# Antibody variants against an enamine/imine deaminase

A methionine sits on a helix of this enamine/imine deaminase from Pseudomonadota, a greasy side chain in a site dotted with acidic ones. The binder is an antibody Fv. All structures and shifts in binding here are computed, and none has been checked by experiment.

Target: MQSIQSNLAPSAIGTYSQAIRCGNTVYLSGQIPLDPETMQLCSDEIRMQINQVFDNLAAVCEAAGGSLANLVKLTVYLTDLNHFPLVNEAMARYFAEPYPARAAIGVSALPRGAQVEIEGIMVLPANE

Starting design: VH: QVQLQESGPGLVKPSQTLSLTCSFSGFSLSTEPVRVGWIRQPSGKGLEWLAYINQTDYKEYNPSLKSRLTISKDTSKNQVSLKITSVTAADTAVYFCARERSQRLNYWGQGTLVTVSS VL: DIQMTQSTSSLSASVGDRVTITCRASQRISRLLAWYQQKPGKAVKLLIYYASTLKSGVPSRFSGSGSGTDYTLTISSLQQEDFATYFCQQVDSEHWTFGQGTKLEIK

The two are predicted to dock like this:
Amino acid sequence: MQSIQSNLAPSAIGTYSQAIRCGNTVYLSGQIPLDPETMQLCSDEIRMQINQVFDNLAAVCEAAGGSLANLVKLTVYLTDLNHFPLVNEAMARYFAEPYPARAAIGVSALPRGAQVEIEGIMVLPANE
Amino acid sequence: QVQLQESGPGLVKPSQTLSLTCSFSGFSLSTEPVRVGWIRQPSGKGLEWLAYINQTDYKEYNPSLKSRLTISKDTSKNQVSLKITSVTAADTAVYFCARERSQRLNYWGQGTLVTVSS
Amino acid sequence: DIQMTQSTSSLSASVGDRVTITCRASQRISRLLAWYQQKPGKAVKLLIYYASTLKSGVPSRFSGSGSGTDYTLTISSLQQEDFATYFCQQVDSEHWTFGQGTKLEIK
Repeated sequence: MQSIQSNLAPSAIGTYSQAIRCGNTVYLSGQIPLDPETMQLCSDEIRMQINQVFDNLAAVCEAAGGSLANLVKLTVYLTDLNHFPLVNEAMARYFAEPYPARAAIGVSALPRGAQVEIEGIMVLPANE
Repeated sequence: QVQLQESGPGLVKPSQTLSLTCSFSGFSLSTEPVRVGWIRQPSGKGLEWLAYINQTDYKEYNPSLKSRLTISKDTSKNQVSLKITSVTAADTAVYFCARERSQRLNYWGQGTLVTVSS
Repeated sequence: DIQMTQSTSSLSASVGDRVTITCRASQRISRLLAWYQQKPGKAVKLLIYYASTLKSGVPSRFSGSGSGTDYTLTISSLQQEDFATYFCQQVDSEHWTFGQGTKLEIK
């Protein structure tokens, strides 16, 4: 079990890792839209929050030796499910087909007053 | 360290196609969540965004110029290219490429002057 | 598209002066605004993003403020190296738009 860390994503702010690699599978912690330089929410605007979350996930994927293209599963947490179409729009910019498997769930609150949090599972090619 | 450098023809005749290349280092346009874009500046004037491309080959164009613009990338060469068709004197400008990450243009090239001579 | 207006195209000042440069958006942009410095022959330099966040390595004499449609860049004590052209940019949309620039010149 190996911890993954990127300076281009928000530092872990509690008792968790940015991601954990077991074999060729990487389990990514949920990302909220913190700017990794300021450790503050990047914006109160939901579209910008969604972009920052994907930027943060991408940085962790890079540190794990891959990219967003290696994500096989995402779970999307929104404080307002009416924002789900905006997640679809962003994913069209961040992913190519085939898209990762996905769930979207409405929640009452997220850390730091975030409007979106996304976690994922990454699978890397087997080493030879 | 991130660097970008523009190259272009210097001089182009009206009605021809202007081709520009941005060569970059210090980041990957195949894996990193970045955009590389083109911005131009006519002499003594403001900045006008032209297009950008990201790591998944998603592209956006300035709507007023879209019919004349083509942006592409070659990730094996760390290059982004822009073509502008049917140029006129209005296309005379300094052309910059820049890299966006986290909703800001962190790094710019020094620019290359292109003159469209009538 | 969101239009960005810098009403002053040129501003004269002396070393040591406090300088304020303004930028107005055609609609509310939720503080998604950046400031850039341009000098001839040099790459454009990011100074401030998210309206008020100073980019690492930028001198503390630079500051940004504003909300809604009205934003300002302030240089608290002008230095010789600060004579340049300054641009604002909105980042609230996928189509990047810039102000026309304010040239800061030696008086």

Binder residues carry H: for the heavy chain or L: for the light chain, while target residues, such as that methionine, Met48, have no prefix. Numbering is sequential along each chain. Each trial is compared with the running best, initially the starting design.

1. Suppose isoleucine stands in place of H:Gln103, in CDR-H3. Is the binder predicted to be poorer? Yes, far poorer. Glutamine rests against Met48, whereas the variant cannot be placed reliably on the target. Isoleucine might seem a natural partner for methionine, but its branched shape may fit badly here.

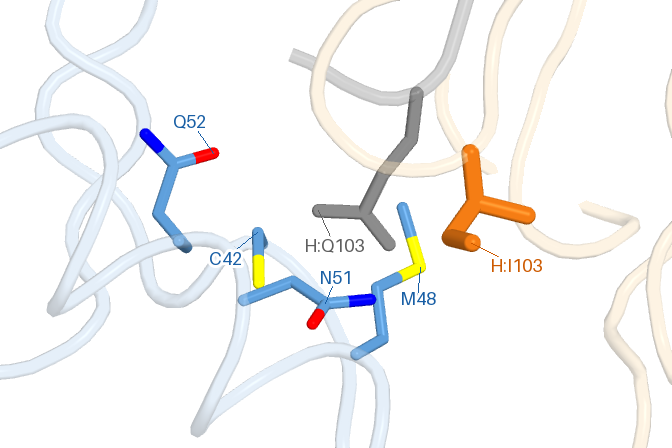
Isoleucine (orange) in place of H:Gln103 (gray), with the target's Met48, Asn51 and Gln52 in blue. The close-ups each come from a single predicted structure, whose polar contacts are dashed; the text follows the consensus of the predictions, so the two can differ.

2. Tighter or looser predicted binding with alanine in place of H:Pro33, in CDR-H1? Much tighter. Proline lies against Asp55 and Ala58; alanine instead makes a backbone hydrogen bond to Glu62, plausibly using the amide hydrogen that proline lacks. H:Arg101 also gains a salt bridge to Glu62, and L:Glu94 a hydrogen bond to Asn51. This becomes the running best.

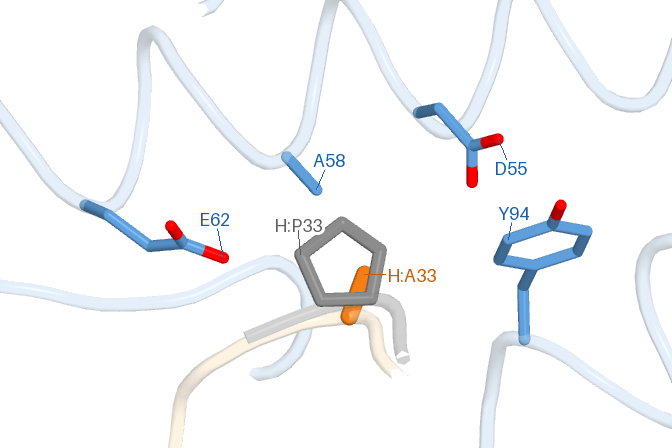
Alanine in place of H:Pro33, with the target's Asp55, Ala58 and Glu62.

3. Would valine in place of H:Thr56, in CDR-H2, with phenylalanine in place of L:Tyr50, in CDR-L2, count as affinity maturation? Yes, predicted affinity rises. Valine gives up a hydrogen bond to the Arg93 backbone but extends the packing on Tyr94 and Phe95 to Ala96. Phenylalanine stays against Cys42 and loses Asp35, which now hydrogen-bonds to L:Tyr49. Elsewhere, H:Gln103 gains a bond to the Met48 backbone, and L:Glu94 loses its bond to Asn51. Neither change can be credited alone, and both carry forward.

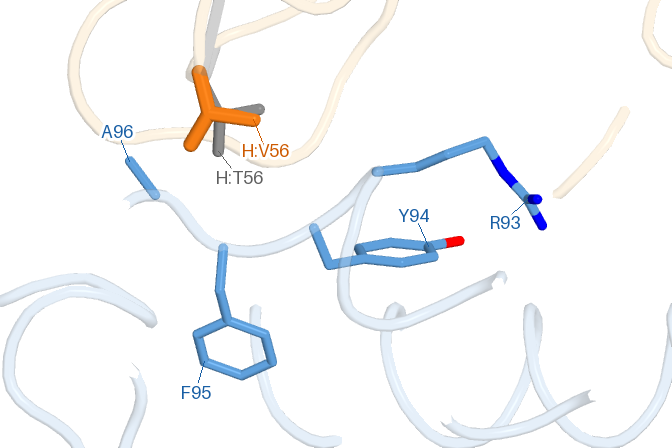
Valine in place of H:Thr56, with the target's Arg93 through Ala96.

4. True or false: threonine in place of H:Ser102, in CDR-H3, costs some predicted binding? False; binding is retained. Serine only grazes Gln52 and Asp55, while threonine, a methyl group larger, settles against Asp55. The closer contact brings no clear benefit, so serine stays.

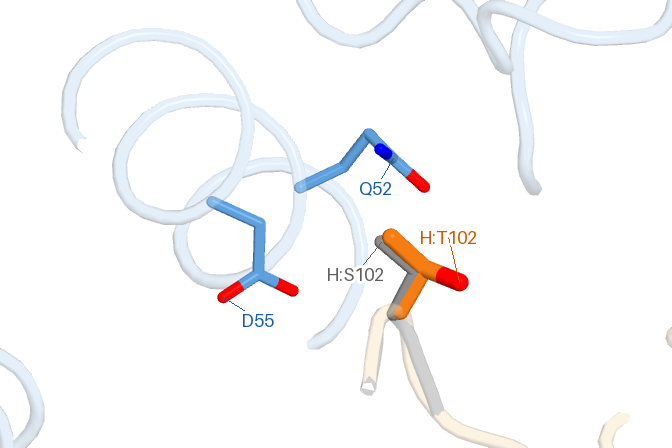
Threonine in place of H:Ser102, with the target's Gln52 and Asp55.

5. Would ordering leucine in place of H:Val56, with tyrosine in place of H:Arg104 in CDR-H3, give a better binder? No, a far worse one is predicted. Valine covers Tyr94 through Ala96, and arginine forms salt bridges with Asp35 and Glu37; the variant has no dependable binding geometry. Losing the positive charge is a plausible cause, though the larger leucine may also crowd its patch. Both changes are dropped.

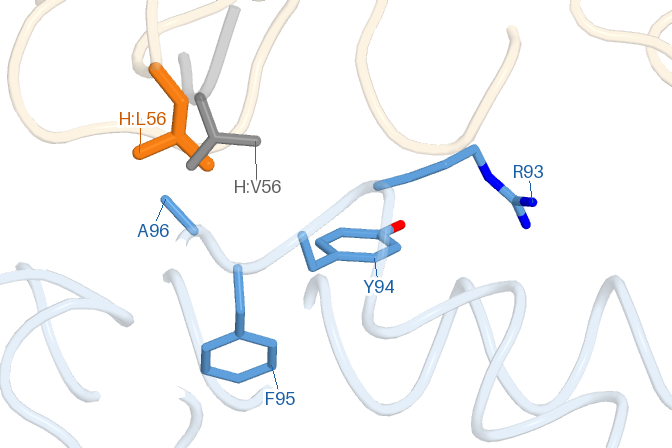
Leucine in place of H:Val56, with the target's Arg93 through Ala96.

6. Does tryptophan in place of L:Asp92, in CDR-L3, hurt binding? No, predicted binding is essentially unchanged. Aspartate has a salt bridge and a backbone hydrogen bond with Arg47, but sits near the like-charged Glu45. Tryptophan trades all this for packing against Glu45, so gains and losses may cancel. Aspartate stays.

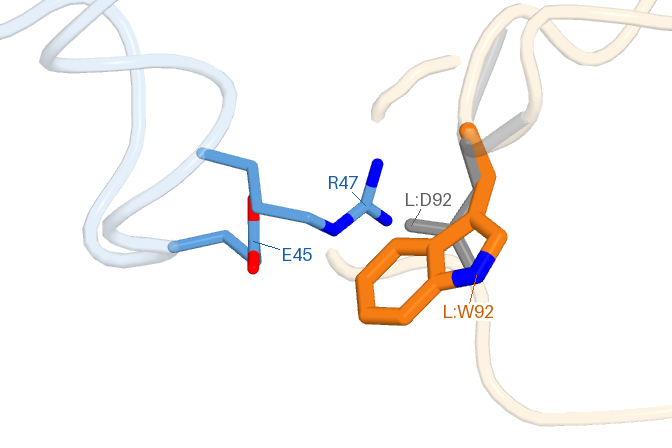
Tryptophan in place of L:Asp92, with the target's Glu45 and Arg47.

7. Suppose tyrosine stands in place of H:Gln103. Is a poorer binder expected? No, one about as good as before. Both side chains touch Met48 and Asn51, and tyrosine exchanges the hydrogen bond to the Met48 backbone for one to Asn51. A flat ring apparently fits, but the running best keeps glutamine.

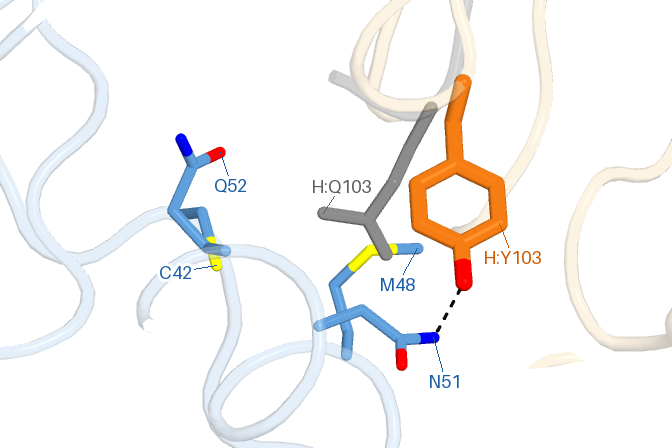
Tyrosine in place of H:Gln103, with the target's Met48 and Asn51.

8. Tighter or looser predicted binding with lysine in place of H:Glu32, in CDR-H1? Neither, really. An awkward pairing of like charges with Glu62 becomes a salt bridge, while H:Gln103 loses its hydrogen bond to Met48. Glu62 already pairs with H:Arg101, so a second positive partner may add little. The change is not kept.

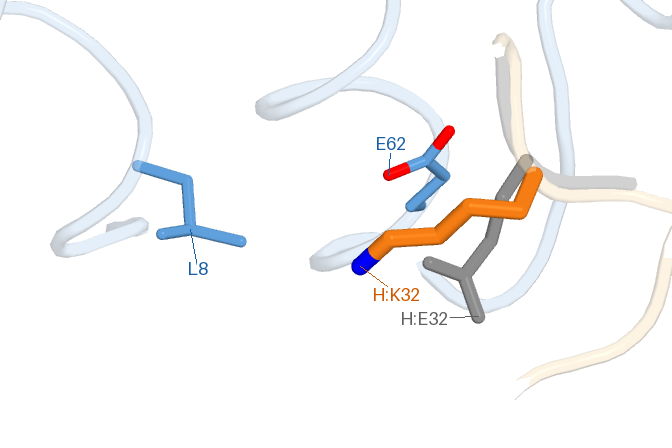
Lysine in place of H:Glu32, with the target's Glu62.

9. Would tyrosine in place of L:Leu32, in CDR-L1, with glutamine in place of L:Asp92, mature affinity? No, predicted affinity erodes sharply. Leucine lies against Glu45 and Met48; tyrosine keeps Met48 but shifts to Cys42 and Ser43, hydrogen-bonding to the serine. Glutamine loses the Arg47 contacts and merely brushes Met48. Trial 6 gives up Arg47 without harm, which casts suspicion on the bulky tyrosine, although neither change is isolated. Both are dropped.

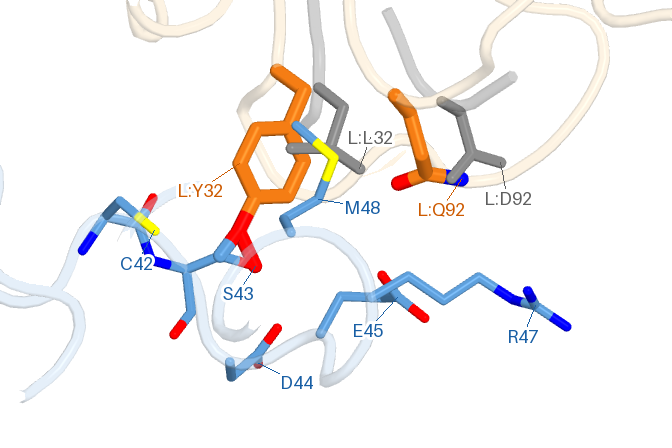
Tyrosine in place of L:Leu32 and glutamine in place of L:Asp92, with the target's Ser43, Glu45, Arg47 and Met48.

10. True or false: proline in place of H:Ser102, with lysine in place of L:Asp92, costs predicted binding? True, a great deal is lost. Serine's contacts are marginal and aspartate pairs with Arg47, but the variant's contacts are too uncertain to read. Proline may distort CDR-H3, lysine may repel Arg47, or both. Neither is kept.

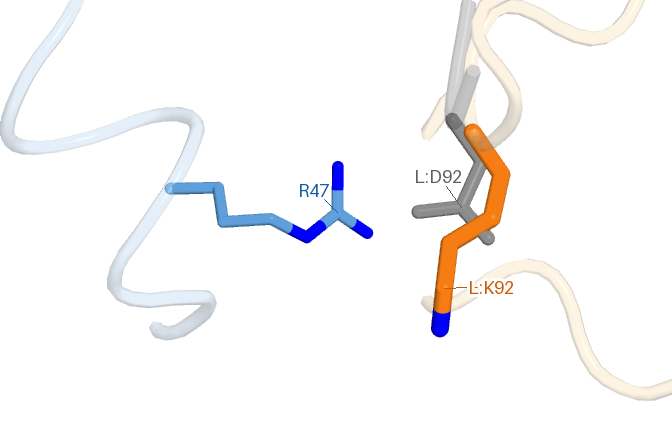
Lysine in place of L:Asp92, overlaid on the earlier design's pose, with the target's Arg47.

11. Would ordering methionine in place of H:Gln103 give a better binder? No, an equivalent one is predicted. Methionine lacks the hydrogen bond to the Met48 backbone but lies along Met48, Asn51 and Gln52. A flexible, unbranched chain of similar length seems an adequate substitute. Glutamine stays.

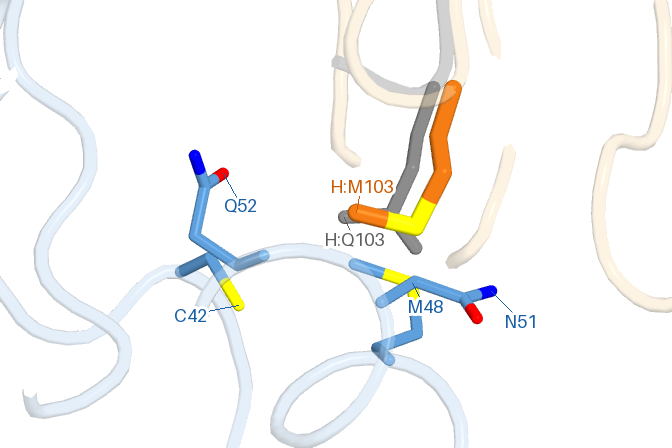
Methionine in place of H:Gln103, with the target's Met48, Asn51 and Gln52.

12. Does histidine in place of H:Glu32 hurt binding? No, computed binding hardly moves. Histidine still touches Glu62, without the charge repulsion. H:Ser102 gains hydrogen bonds to Gln52 and Asp55, while H:Gln103 loses its bond to Met48. Together with trial 8, this suggests that charge matters little here, and glutamate remains.

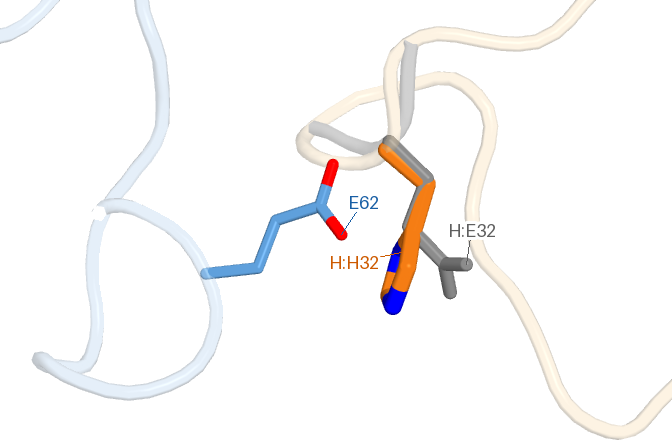
Histidine in place of H:Glu32, with the target's Glu62.

13. Suppose alanine stands in place of L:Thr53, in CDR-L2. Is the binder predicted to be poorer? No, about as good. Threonine only skims Asp35 and Thr38, and alanine still skims Thr38, so there seems little to lose at this edge of the interface. The running best is unchanged.

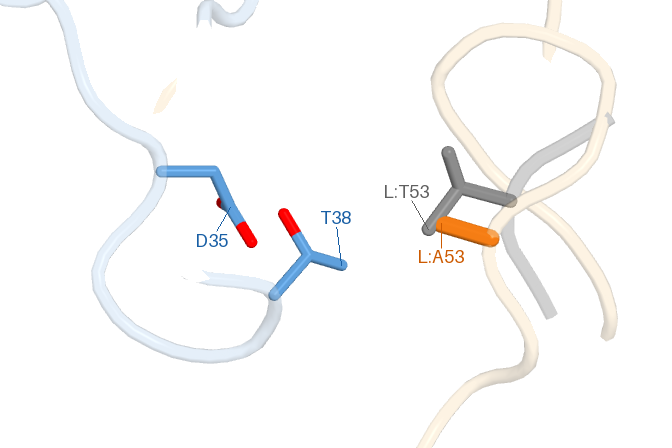
Alanine in place of L:Thr53, with the target's Asp35 and Thr38.

14. Tighter or looser predicted binding with leucine in place of H:Gln103? Much looser. Leucine touches Met48 but loses both the hydrogen bond to its backbone and the contact with Asn51. Methionine manages without that bond, so shape is the likelier explanation: glutamine, tyrosine and methionine all reach Asn51, while the shorter, branched leucine and isoleucine both fare badly. Glutamine stays.

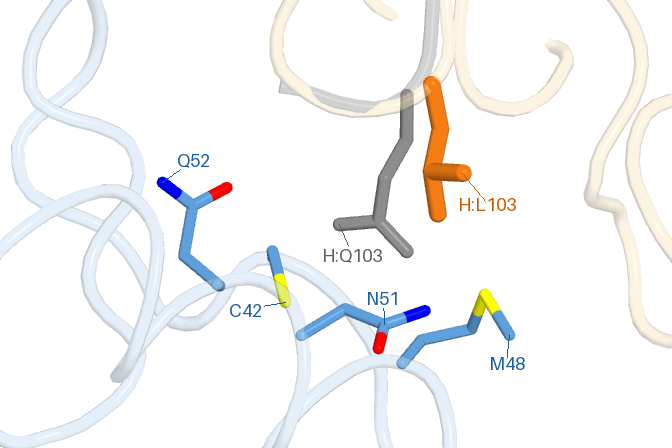
Leucine in place of H:Gln103, with the target's Met48 and Asn51.

15. Would tyrosine in place of H:Arg101, in CDR-H3, be an affinity-maturing change? No, predicted affinity falls steeply. The salt bridge to Glu62 gives way to packing against Asp55 and a hydrogen bond to the Leu8 backbone. These neutral contacts apparently cannot replace the charge pair, and arginine is retained.

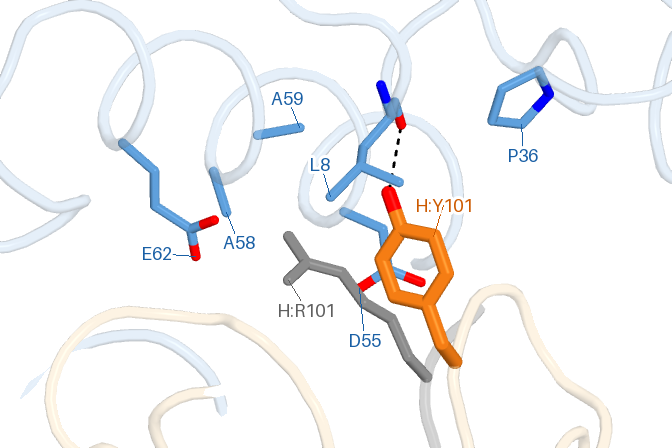
Tyrosine in place of H:Arg101, with the target's Leu8, Asp55 and Glu62.

16. True or false: alanine in place of H:Tyr52, in CDR-H2, with glycine in place of H:Arg101, costs predicted binding? True, and the loss is large. No trustworthy complex emerges. Glycine cannot form arginine's salt bridge with Glu62 and may loosen the loop. H:Tyr52 has no consistent target contact but could support its neighbors, so the blame cannot be divided. Both changes are dropped.

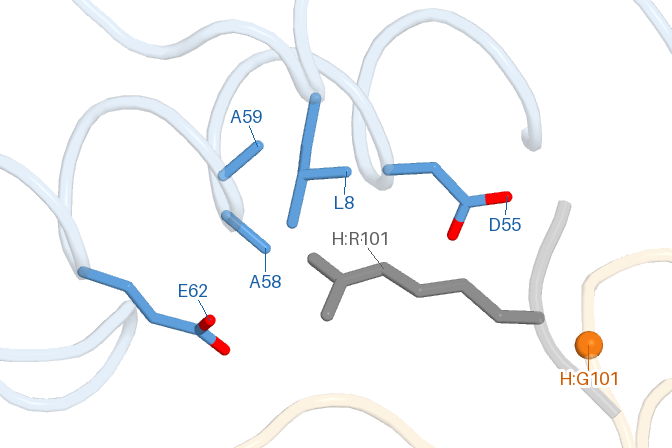
Glycine in place of H:Arg101, with the target's Asp55 and Glu62.

17. Would ordering lysine in place of H:Arg104 give a better binder? Yes, a better one is predicted. Lysine keeps the salt bridges to Asp35 and Glu37. In addition, L:Lys55 gains a salt bridge to Glu37, L:Phe50 meets Met48, and L:Ser30 meets Glu45. The smaller charged group may let the light chain sit more snugly. The change is kept.

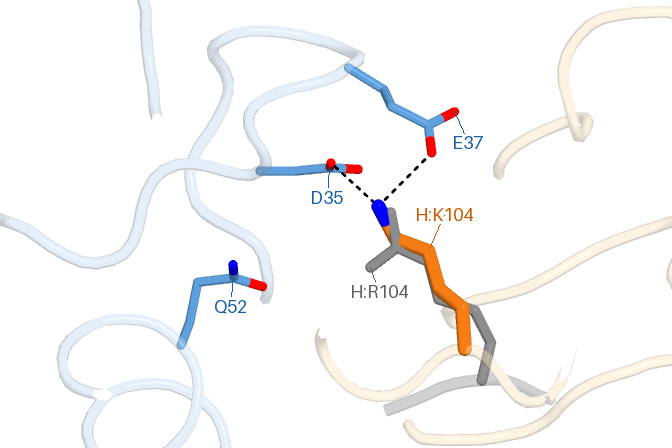
Lysine in place of H:Arg104, with the target's Asp35 and Glu37.

The best design overall comes from trial 17 and carries H:Ala33, H:Val56, H:Lys104 and L:Phe50. Its interface is modelled with confidence, and it is predicted to bind far better than the start.

Final design: VH: QVQLQESGPGLVKPSQTLSLTCSFSGFSLSTEAVRVGWIRQPSGKGLEWLAYINQVDYKEYNPSLKSRLTISKDTSKNQVSLKITSVTAADTAVYFCARERSQKLNYWGQGTLVTVSS VL: DIQMTQSTSSLSASVGDRVTITCRASQRISRLLAWYQQKPGKAVKLLIYFASTLKSGVPSRFSGSGSGTDYTLTISSLQQEDFATYFCQQVDSEHWTFGQGTKLEIK

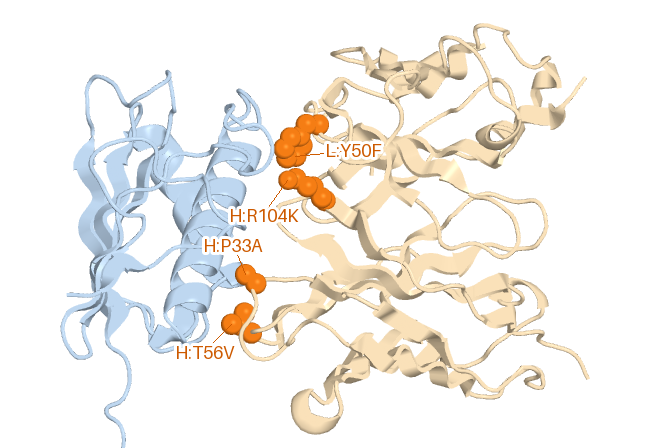
The final complex, with the target pale blue, the binder pale orange and the side chains that differ from the start as orange spheres.

Against this target, the predictions favor positive charges in CDR-H3 facing the acidic patches: H:Arg101 for Glu62, and H:Lys104, in preference to arginine, for Asp35 and Glu37. They also favor the small H:Ala33, whose backbone is free to bond with Glu62. Beside Met48, H:103 needs a side chain that reaches Asn51, such as glutamine, methionine or tyrosine. The nonpolar H:Val56, on Tyr94 through Ala96, and L:Phe50, on Cys42 and Met48, are favored as a pair. H:Asn54, H:Tyr58 and L:Glu94 hold Arg93, though no trial varies them.

The predictions argue against proline at H:33, leucine or isoleucine at H:103, and loss of the charge at H:101. Tyrosine at H:104 or L:32 and proline at H:102 are suspect too, but only on the evidence of paired changes. The single changes tried at H:32, H:102, L:53 and L:92 leave predicted binding level, even where they add an attractive contact.